# Nanobody mutations at the surface of a DNA ligase D phosphoesterase domain

The target is a DNA ligase D 3'-phosphoesterase domain-containing protein, possibly represented here by a single domain.

Target sequence: MPTFVVHEHWATAHHFDFRLEMDGVLKSWAVPKGPPLESGTKRLAIAVEDHALEYGSFEGTIPEGGYGAGKVTIWDRGEYVLMEREPHMILIDIQGARLRGPYVLIFMKEERGQEQWLLFKKSS

The site lies mostly on strands, where the target presents hydrophobic Met89, Leu91, Val104, Ile106, Met108, Leu118 and Phe120 alongside acidic Glu84 and Glu86. Its loops contribute Ser39, Gly40, Lys42, His88, Lys122 and Ser123.

Starting nanobody: EVQLVESGGGLVQPGRSLTLSCAASGFTVRTSFMGWYRQAPGKQRELVAAIDEYGTFYADSVKGRFTISRDNAKNSIYLQMNSLRPEDTALYYCAAFDSTTYKYYWGQGTQVTVSS

Here is the predicted structure of the unmutated complex.
């Protein structure tokens, strides 16, 4: 089964990175407030660059003065089942320590080359 | 068979109001994530408003001017559009994510044109 990871990043702005193993890479979204734990909470998810699969196990401190400087930890990880994938929607069943059950990414818009998505948990 | 049928579009002057309707069949709107997207010429579709059993969502560009609502008895959602601007001109689509089939459905769209 494909893997997911959520990195927590204490950089200039504290945020989370939600990553899915998909198409041989980690498809990634920055989620400023983090993936929701409760059904119905909608979180902004900003698509960012793909990462190599090996980055999913990274934890560490990026030195001050570099781009993205700060502490990175793994906040959650596990596997997921891809249930449906369309240009405007990704539906997955997450099997993590914190995130469990059906999660939906809904495309909102593209602005200045940056895709904005809505991430939320559905009730089972 | 799921169907979404939009209505209520038209040509209006800036500053005026329109109400869009979307009648759903083949699933229940009460527990579905439903929304209004719009697509202006030469642009991609964008989500402008959404509603589910937990609440509503609005894009920043329409917040305070547009209101989404649901009538469970009529199995319908609505978009009240106030203080319309020329940049609101678009084809407006009703969309639904049905939590029982896990499918995302689209209507045919209704045109809104805001012009002086």

Numbering is sequential along each chain and follows no antibody scheme. All structures and effects described here are predicted, and none is measured. Each design is compared with its parent sequence, the best one so far.

## Lysine in place of Tyr54

Under this CDR2 variant, interaction with the target is predicted to be strongly disfavoured. The tyrosine rests against target Ser39 and Gly40 and hydrogen-bonds to Ser123. A flexible, charged lysine probably replaces that ring poorly, although the model gives no reliable pose to inspect.

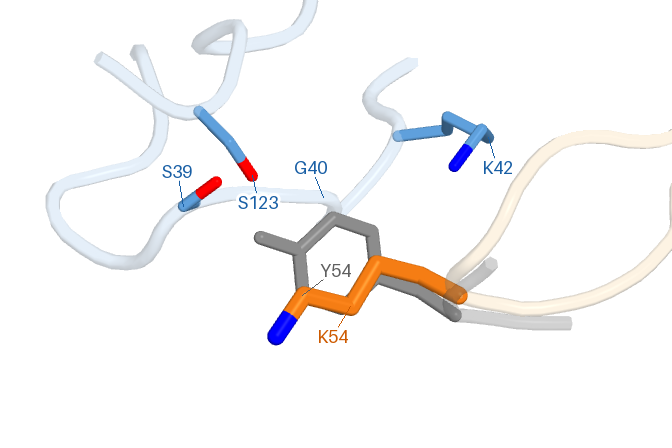
Lysine (orange) in place of Tyr54 (gray), with target Ser39, Gly40, Lys42 and Ser123 (blue). These views use one predicted model apiece and draw its polar contacts as dashes; the description keeps to bonds found in a majority of the models.

## Lysine in place of Tyr54, phenylalanine in place of Tyr104

Carrying Lys54 and Phe104, the modelled complex appears less stable than the parent's. Lys54 reaches only target Gly40, and binder Glu53 loses its salt bridge to target Lys122. Phe104 keeps the ring contacts with target Met89 and Ile106. The contacts do not explain why this pair suffers less than Lys54 alone.

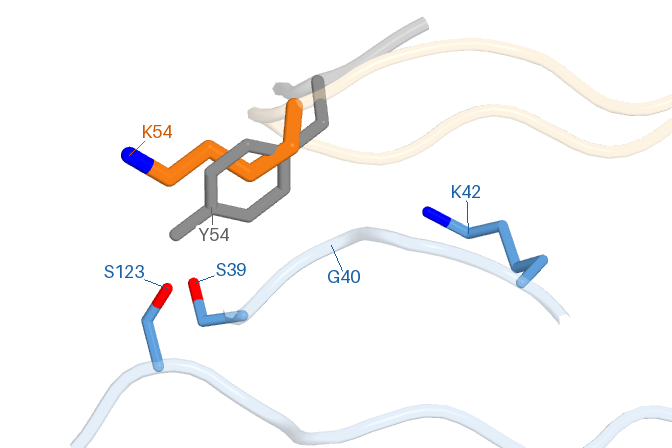
Lysine in place of Tyr54, with target Ser39, Gly40, Lys42 and Ser123.

## Threonine in place of Tyr102

As a result of this CDR3 mutation, predicted affinity is gained. Tyrosine lies against target Met83 and Leu91, whereas threonine keeps only Leu91. Binder Tyr104 now also meets target His88, so the smaller side chain may let the loop settle better. Thr102 joins the parent sequence.

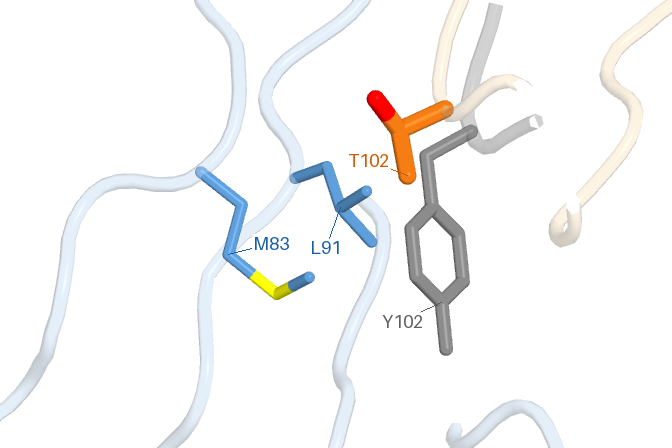
Threonine in place of Tyr102, with target Met83 and Leu91.

## Histidine in place of Lys103, valine in place of Tyr104

With His103 and Val104, interaction is expected to be disfavoured. Position 103 trades a salt bridge with target Glu84 for a hydrogen bond to Glu86. Valine retains target Glu86 and Met89 but misses His88 and Ile106. Binder Phe97 takes up those two while leaving target Leu91 and Lys122, perhaps shifting into the vacated space.

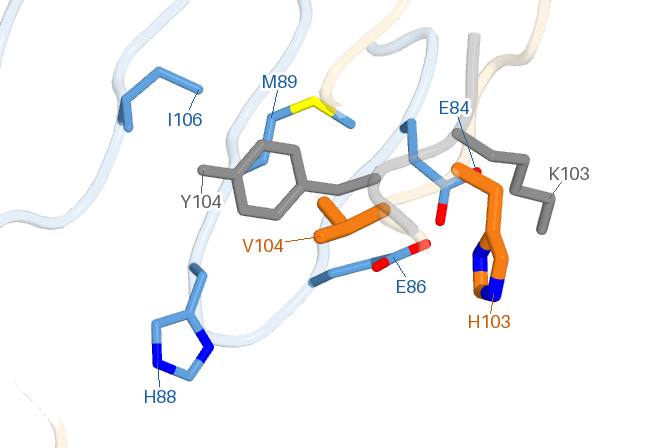
Histidine in place of Lys103 and valine in place of Tyr104, with target Glu84, Glu86, His88, Met89 and Ile106.

## Tyrosine in place of Glu53, serine in place of Tyr54

Carrying Tyr53 and Ser54, the computed complex appears far less stable than the parent's, and its geometry is uncertain. The pair removes both the acid that pairs with target Lys122 and the ring lying over target Ser39 and Gly40. A tyrosine one position earlier does not seem to compensate.

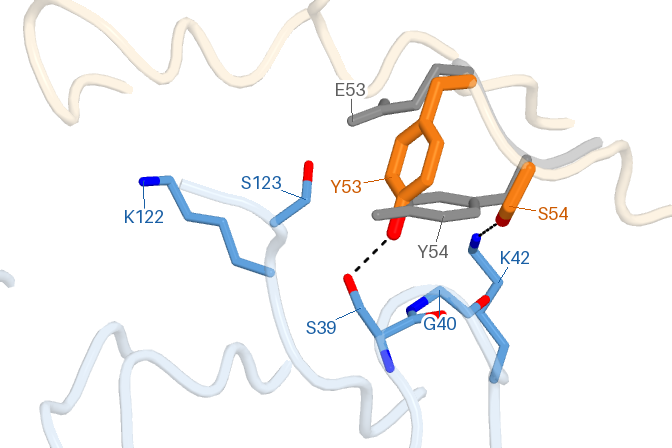
Tyrosine in place of Glu53 and serine in place of Tyr54, with target Ser39, Gly40, Lys122 and Ser123.

## Serine in place of Thr101

With Ser101, predicted affinity is neither gained nor lost, and the parent sequence stays. Neither residue holds a steady target contact. Binder Thr31 loses its backbone hydrogen bond to target Lys122, apparently at little cost.

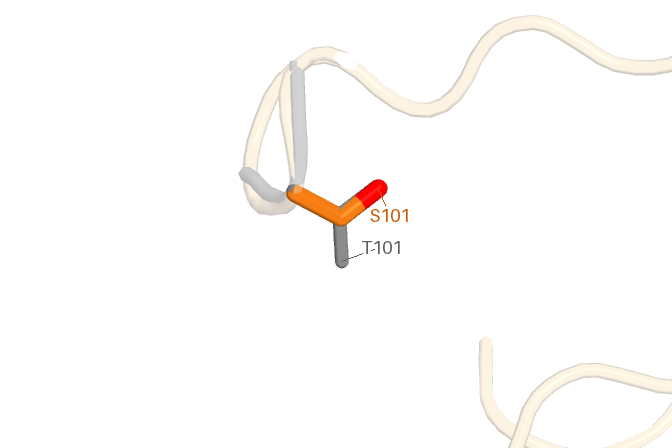
Serine in place of Thr101, with no target residue close enough to draw.

## Tyrosine in place of Phe57, alanine in place of Lys103

Under this variant, interaction is predicted to be heavily disfavoured. Tyr57 covers target Met108 and Leu118 as phenylalanine does. Ala103 gives up the salt bridge to target Glu84 and only grazes Glu86. Losing that charge pair is a plausible cause, but the added hydroxyl may contribute.

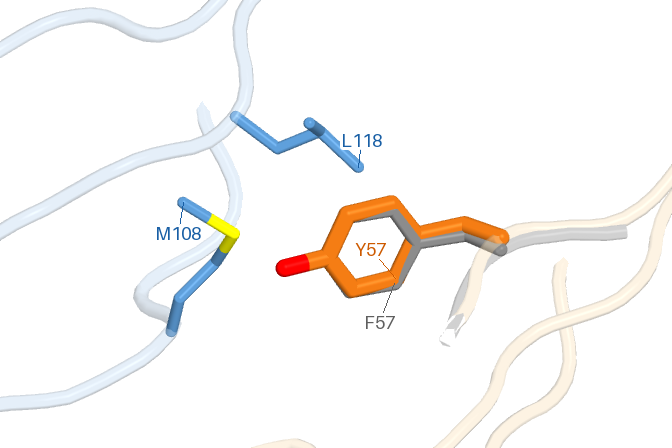
Tyrosine in place of Phe57, with target Met108 and Leu118.

## Leucine in place of Phe33, glutamate in place of Ser99

Carrying Leu33 and Glu99, the modelled complex appears much less stable than the parent's and has no dependable pose. Phe33, in CDR1, sits among target Lys42, Ile106, Leu118 and Phe120, while Ser99 merely brushes target Lys122. Leucine may cover that largely hydrophobic patch poorly, though its effect is not isolated.

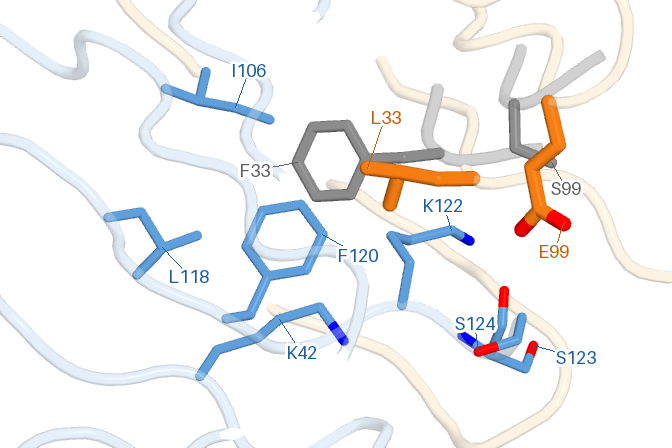
Leucine in place of Phe33 and glutamate in place of Ser99, with target Lys42, Ile106, Leu118, Phe120 and Lys122.

## Aspartate in place of Phe33, valine in place of Phe57

As a result of these mutations, much predicted affinity is lost, and the binder cannot be placed reliably. Aspartate would bring a charge against target Ile106 and Phe120, where shedding water is likely to be costly. Valine would have less reach toward target Met108 and Leu118.

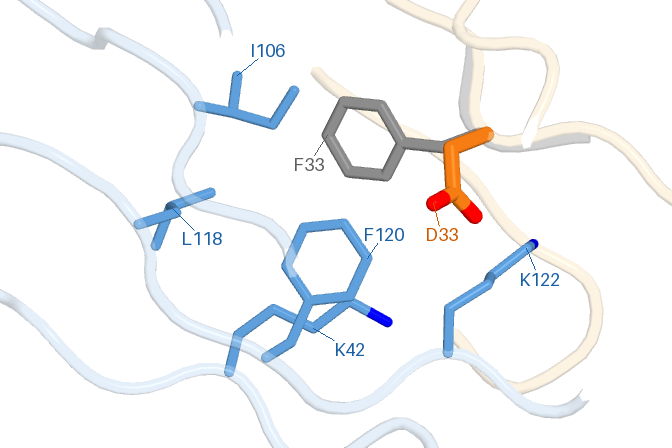
Aspartate in place of Phe33, laid onto the parent's pose, with target Lys42, Ile106, Leu118 and Phe120.

## Aspartate in place of Ser99, serine in place of Lys103

With Asp99 and Ser103, interaction is expected to be strongly disfavoured. Asp99 turns a marginal contact with target Lys122 into a salt bridge. Ser103 forfeits the bridge to target Glu84 and hardly reaches Glu86 and Met89. One charge pair, it seems, need not repay the loss of another.

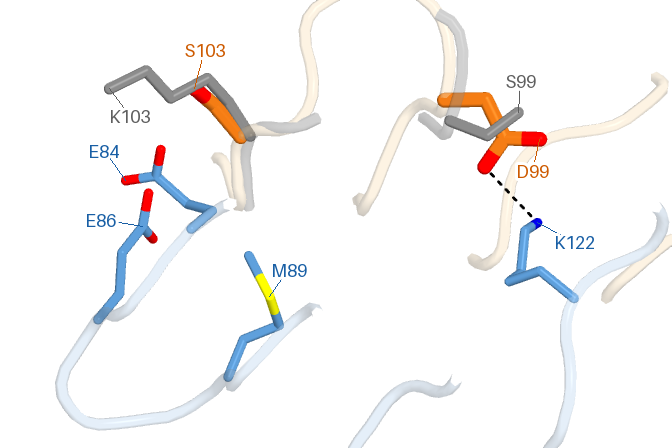
Aspartate in place of Ser99 and serine in place of Lys103, with target Glu84, Glu86, Met89 and Lys122.

## Proline in place of Asp98, histidine in place of Lys103

Carrying Pro98 and His103, the computed complex appears more stable than the parent's. Asp98 has no steady partner, and proline only skims target Lys122, but its ring may stiffen CDR3 usefully. His103 exchanges the bridge to target Glu84 for a hydrogen bond to Glu86, preserving a polar link to the acidic patch. Binder Thr31 and Tyr54 lose hydrogen bonds, so contacts alone do not explain the gain. Both mutations are carried forward.

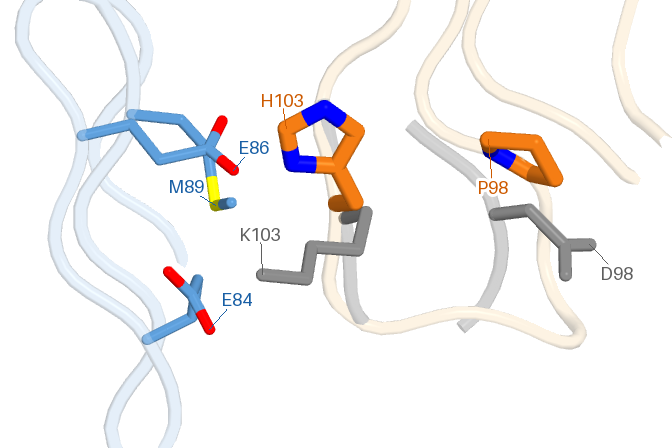
Proline in place of Asp98 and histidine in place of Lys103, with target Glu84, Glu86 and Met89.

## Aspartate in place of Phe57, leucine in place of Phe97

Through Asp57 and Leu97 together, predicted affinity is gained. Position 57 leaves target Met108 and Leu118 for a faint contact with Lys42. Leu97 keeps target Val104 and Lys122 while releasing Met89 and Leu91. Binder Pro98 and Ser99 gain backbone hydrogen bonds to target Lys122, possibly because a smaller neighbour lets the loop approach. Both mutations enter the parent sequence, their separate effects unknown.

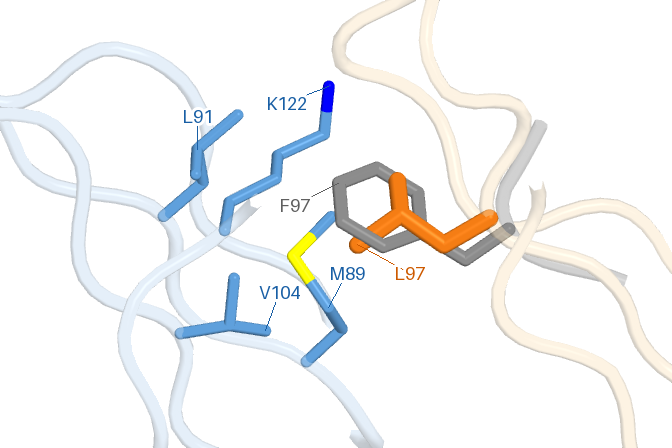
Leucine in place of Phe97, with target Met89, Leu91, Val104 and Lys122.

## Asparagine in place of Ser99, lysine in place of His103

Under this variant, interaction is predicted to be essentially unaffected, and the parent sequence stands. Asn99 loses the backbone hydrogen bond to target Lys122. Lys103 replaces the bond to target Glu86 with glancing contacts at Glu84, Glu86 and Met89. Why these losses cost so little is unclear.

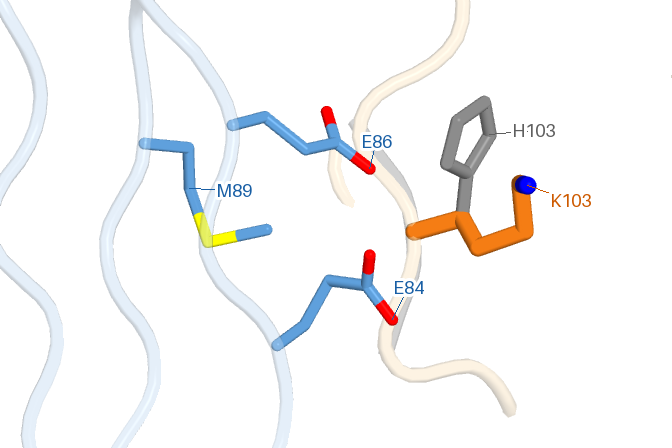
Lysine in place of His103, with target Glu84, Glu86 and Met89.

## Isoleucine in place of Phe33, arginine in place of Thr102

Carrying Ile33 and Arg102, the modelled complex appears far less stable than the parent's. Of the ring's partners, isoleucine retains only target Phe120, and binder residues 98, 99 and 101 lose their backbone bonds to target Lys122. These losses seem to outweigh Arg102 reaching target Met83 and binder Asp57 forming a salt bridge with target Lys42.

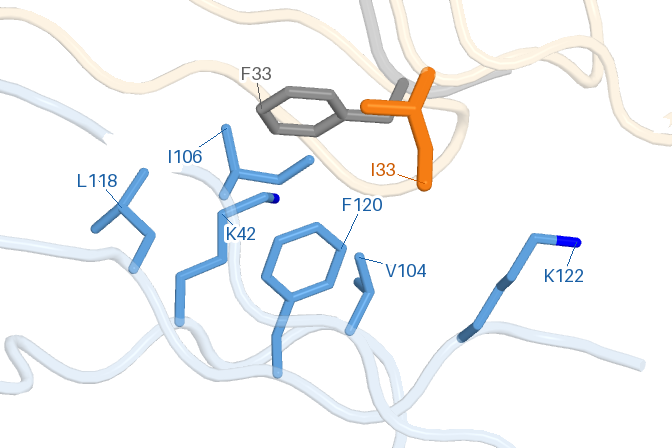
Isoleucine in place of Phe33, with target Lys42, Ile106, Leu118 and Phe120.

## Glutamate in place of Asp52, arginine in place of Tyr104

As a result of this pair, predicted affinity falls sharply, and no trustworthy pose emerges. Glutamate keeps the charge that pairs Asp52 with target Lys42, but its extra length may spoil the geometry. Arginine would put a charge where the tyrosine ring meets target Met89 and Ile106. Either could be responsible.

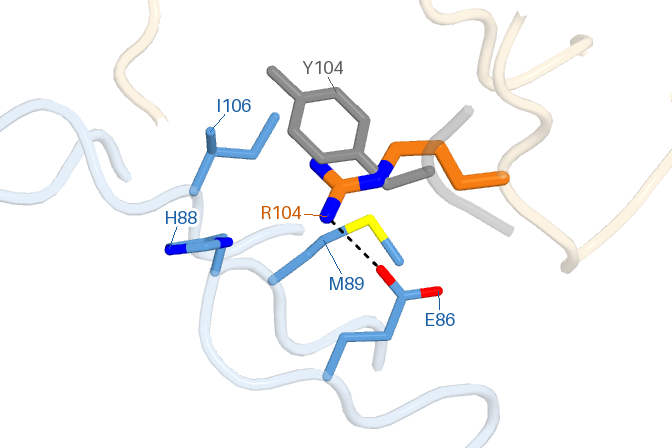
Arginine in place of Tyr104, with target Glu86, His88, Met89 and Ile106.

## Tyrosine in place of Leu97, arginine in place of Tyr104

With Tyr97 and Arg104, interaction is expected to be greatly disfavoured, and the binder's placement is unresolved. Tyrosine may crowd leucine's space beside target Val104 and Lys122, while arginine again removes a ring from a largely hydrophobic surface.

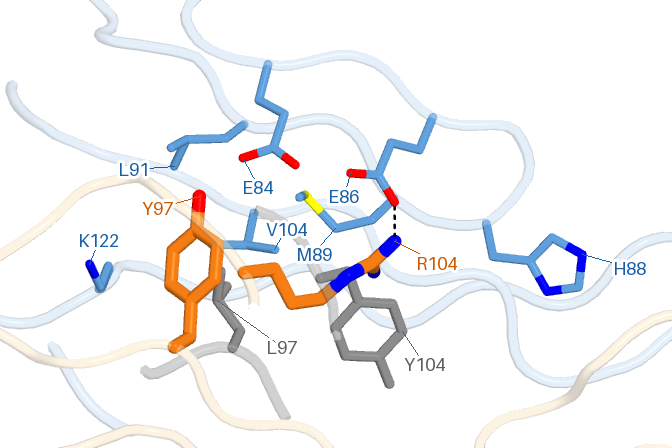
Tyrosine in place of Leu97 and arginine in place of Tyr104, with target Glu86, His88, Met89, Val104 and Lys122.

## Tyrosine in place of Leu97, tryptophan in place of Thr101

Carrying Tyr97 and Trp101, the computed complex appears much less stable than the parent's. Tyr97 exchanges target Val104 for Met89 and Leu91. Trp101 lacks the backbone hydrogen bond that Thr101 now makes to target Lys122, and binder Pro98 loses its own. The added bulk plausibly displaces the loop.

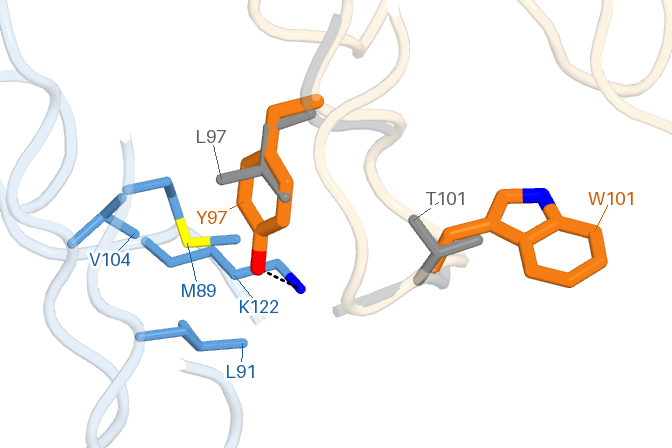
Tyrosine in place of Leu97 and tryptophan in place of Thr101, with target Met89, Leu91, Val104 and Lys122.

## Aspartate in place of Ser99, phenylalanine in place of Tyr104

As a result of Asp99 and Phe104, predicted affinity is lost. Asp99 adds a backbone hydrogen bond to target Ser124, but Phe104 no longer meets target His88. Binder Phe33 also leaves target Leu118, and binder Pro98 loses its bond to target Lys122, suggesting a shift that spreads beyond the mutated positions.

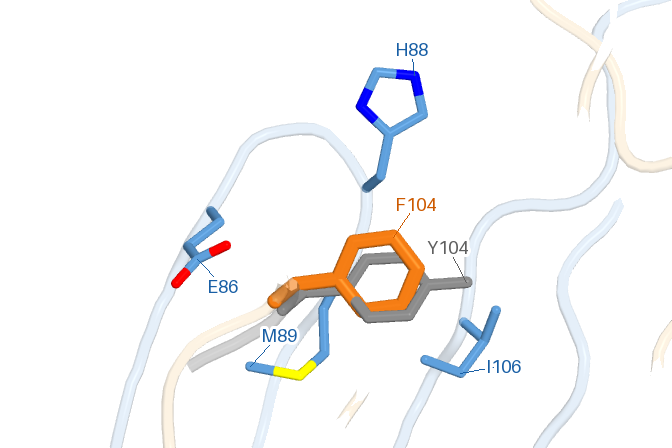
Phenylalanine in place of Tyr104, with target Glu86, His88, Met89 and Ile106.

## Asparagine in place of Tyr104

Under the Asn104 variant, interaction is predicted to be strongly disfavoured. Asparagine hydrogen-bonds to target Glu86 and touches Met89, but misses His88 and Ile106. Binder His103 loses target Glu86, and binder Phe33 loses target Leu118, with new contacts elsewhere failing to compensate. This single mutation suggests that the tyrosine both covers its own patch and positions other residues.

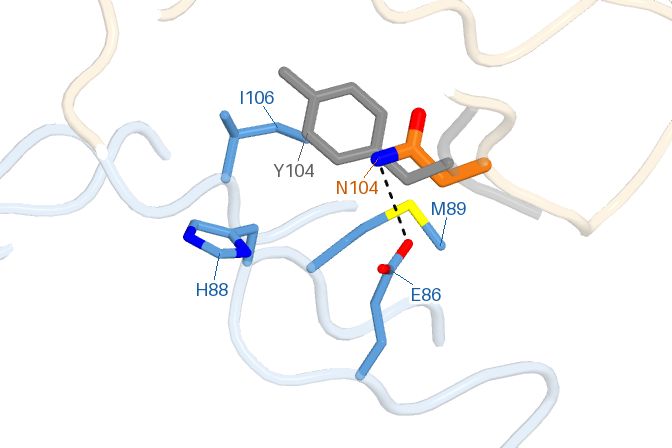
Asparagine in place of Tyr104, with target Glu86, His88, Met89 and Ile106.

## What this target wants from a binder

The best design overall carries Asp57, Leu97, Pro98, Thr102 and His103, and is predicted to bind far better than the starting nanobody.

Final sequence: EVQLVESGGGLVQPGRSLTLSCAASGFTVRTSFMGWYRQAPGKQRELVAAIDEYGTDYADSVKGRFTISRDNAKNSIYLQMNSLRPEDTALYYCAALPSTTTHYYWGQGTQVTVSS

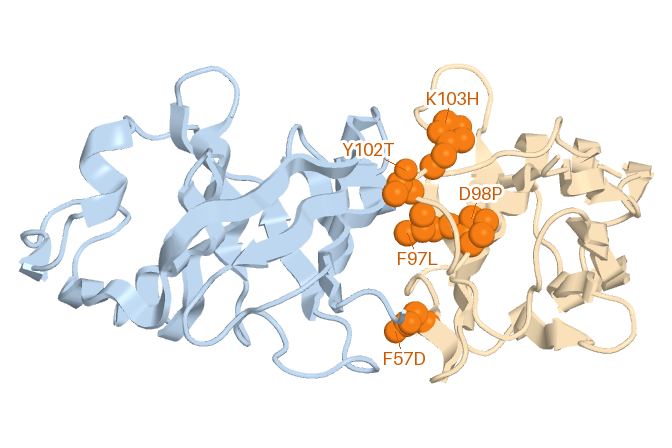
The whole final complex, with the target pale blue, the binder pale orange and side chains that differ from the start as orange spheres.

The predictions favour three aromatic anchors on the binder: Phe33 against target Ile106, Leu118 and Phe120, Tyr54 over target Ser39 and Gly40, and Tyr104 against target His88, Met89 and Ile106. Single mutations support the two tyrosines, whereas the case for Phe33 rests on paired changes.

In CDR3 they favour compact residues, Leu97, Pro98 and Thr102, in a loop whose backbone bonds to target Lys122. Binder position 103 suits histidine or lysine, which can offer a polar link to the target's acidic patch. Position 57 can do without a ring, at least alongside Leu97.

The modelled interface also retains binder Asp52 paired with target Lys42, and framework Tyr37, Gln44, Glu46 and Leu47 along the target strand from Phe107 to Glu110. Those framework positions are untested.

The predictions argue against swapping the anchors for smaller or charged side chains and, on the evidence of paired mutations, against alanine or serine at binder position 103 and bulky rings at 97 and 101. An extra salt bridge is not expected to rescue a design that gives up these features.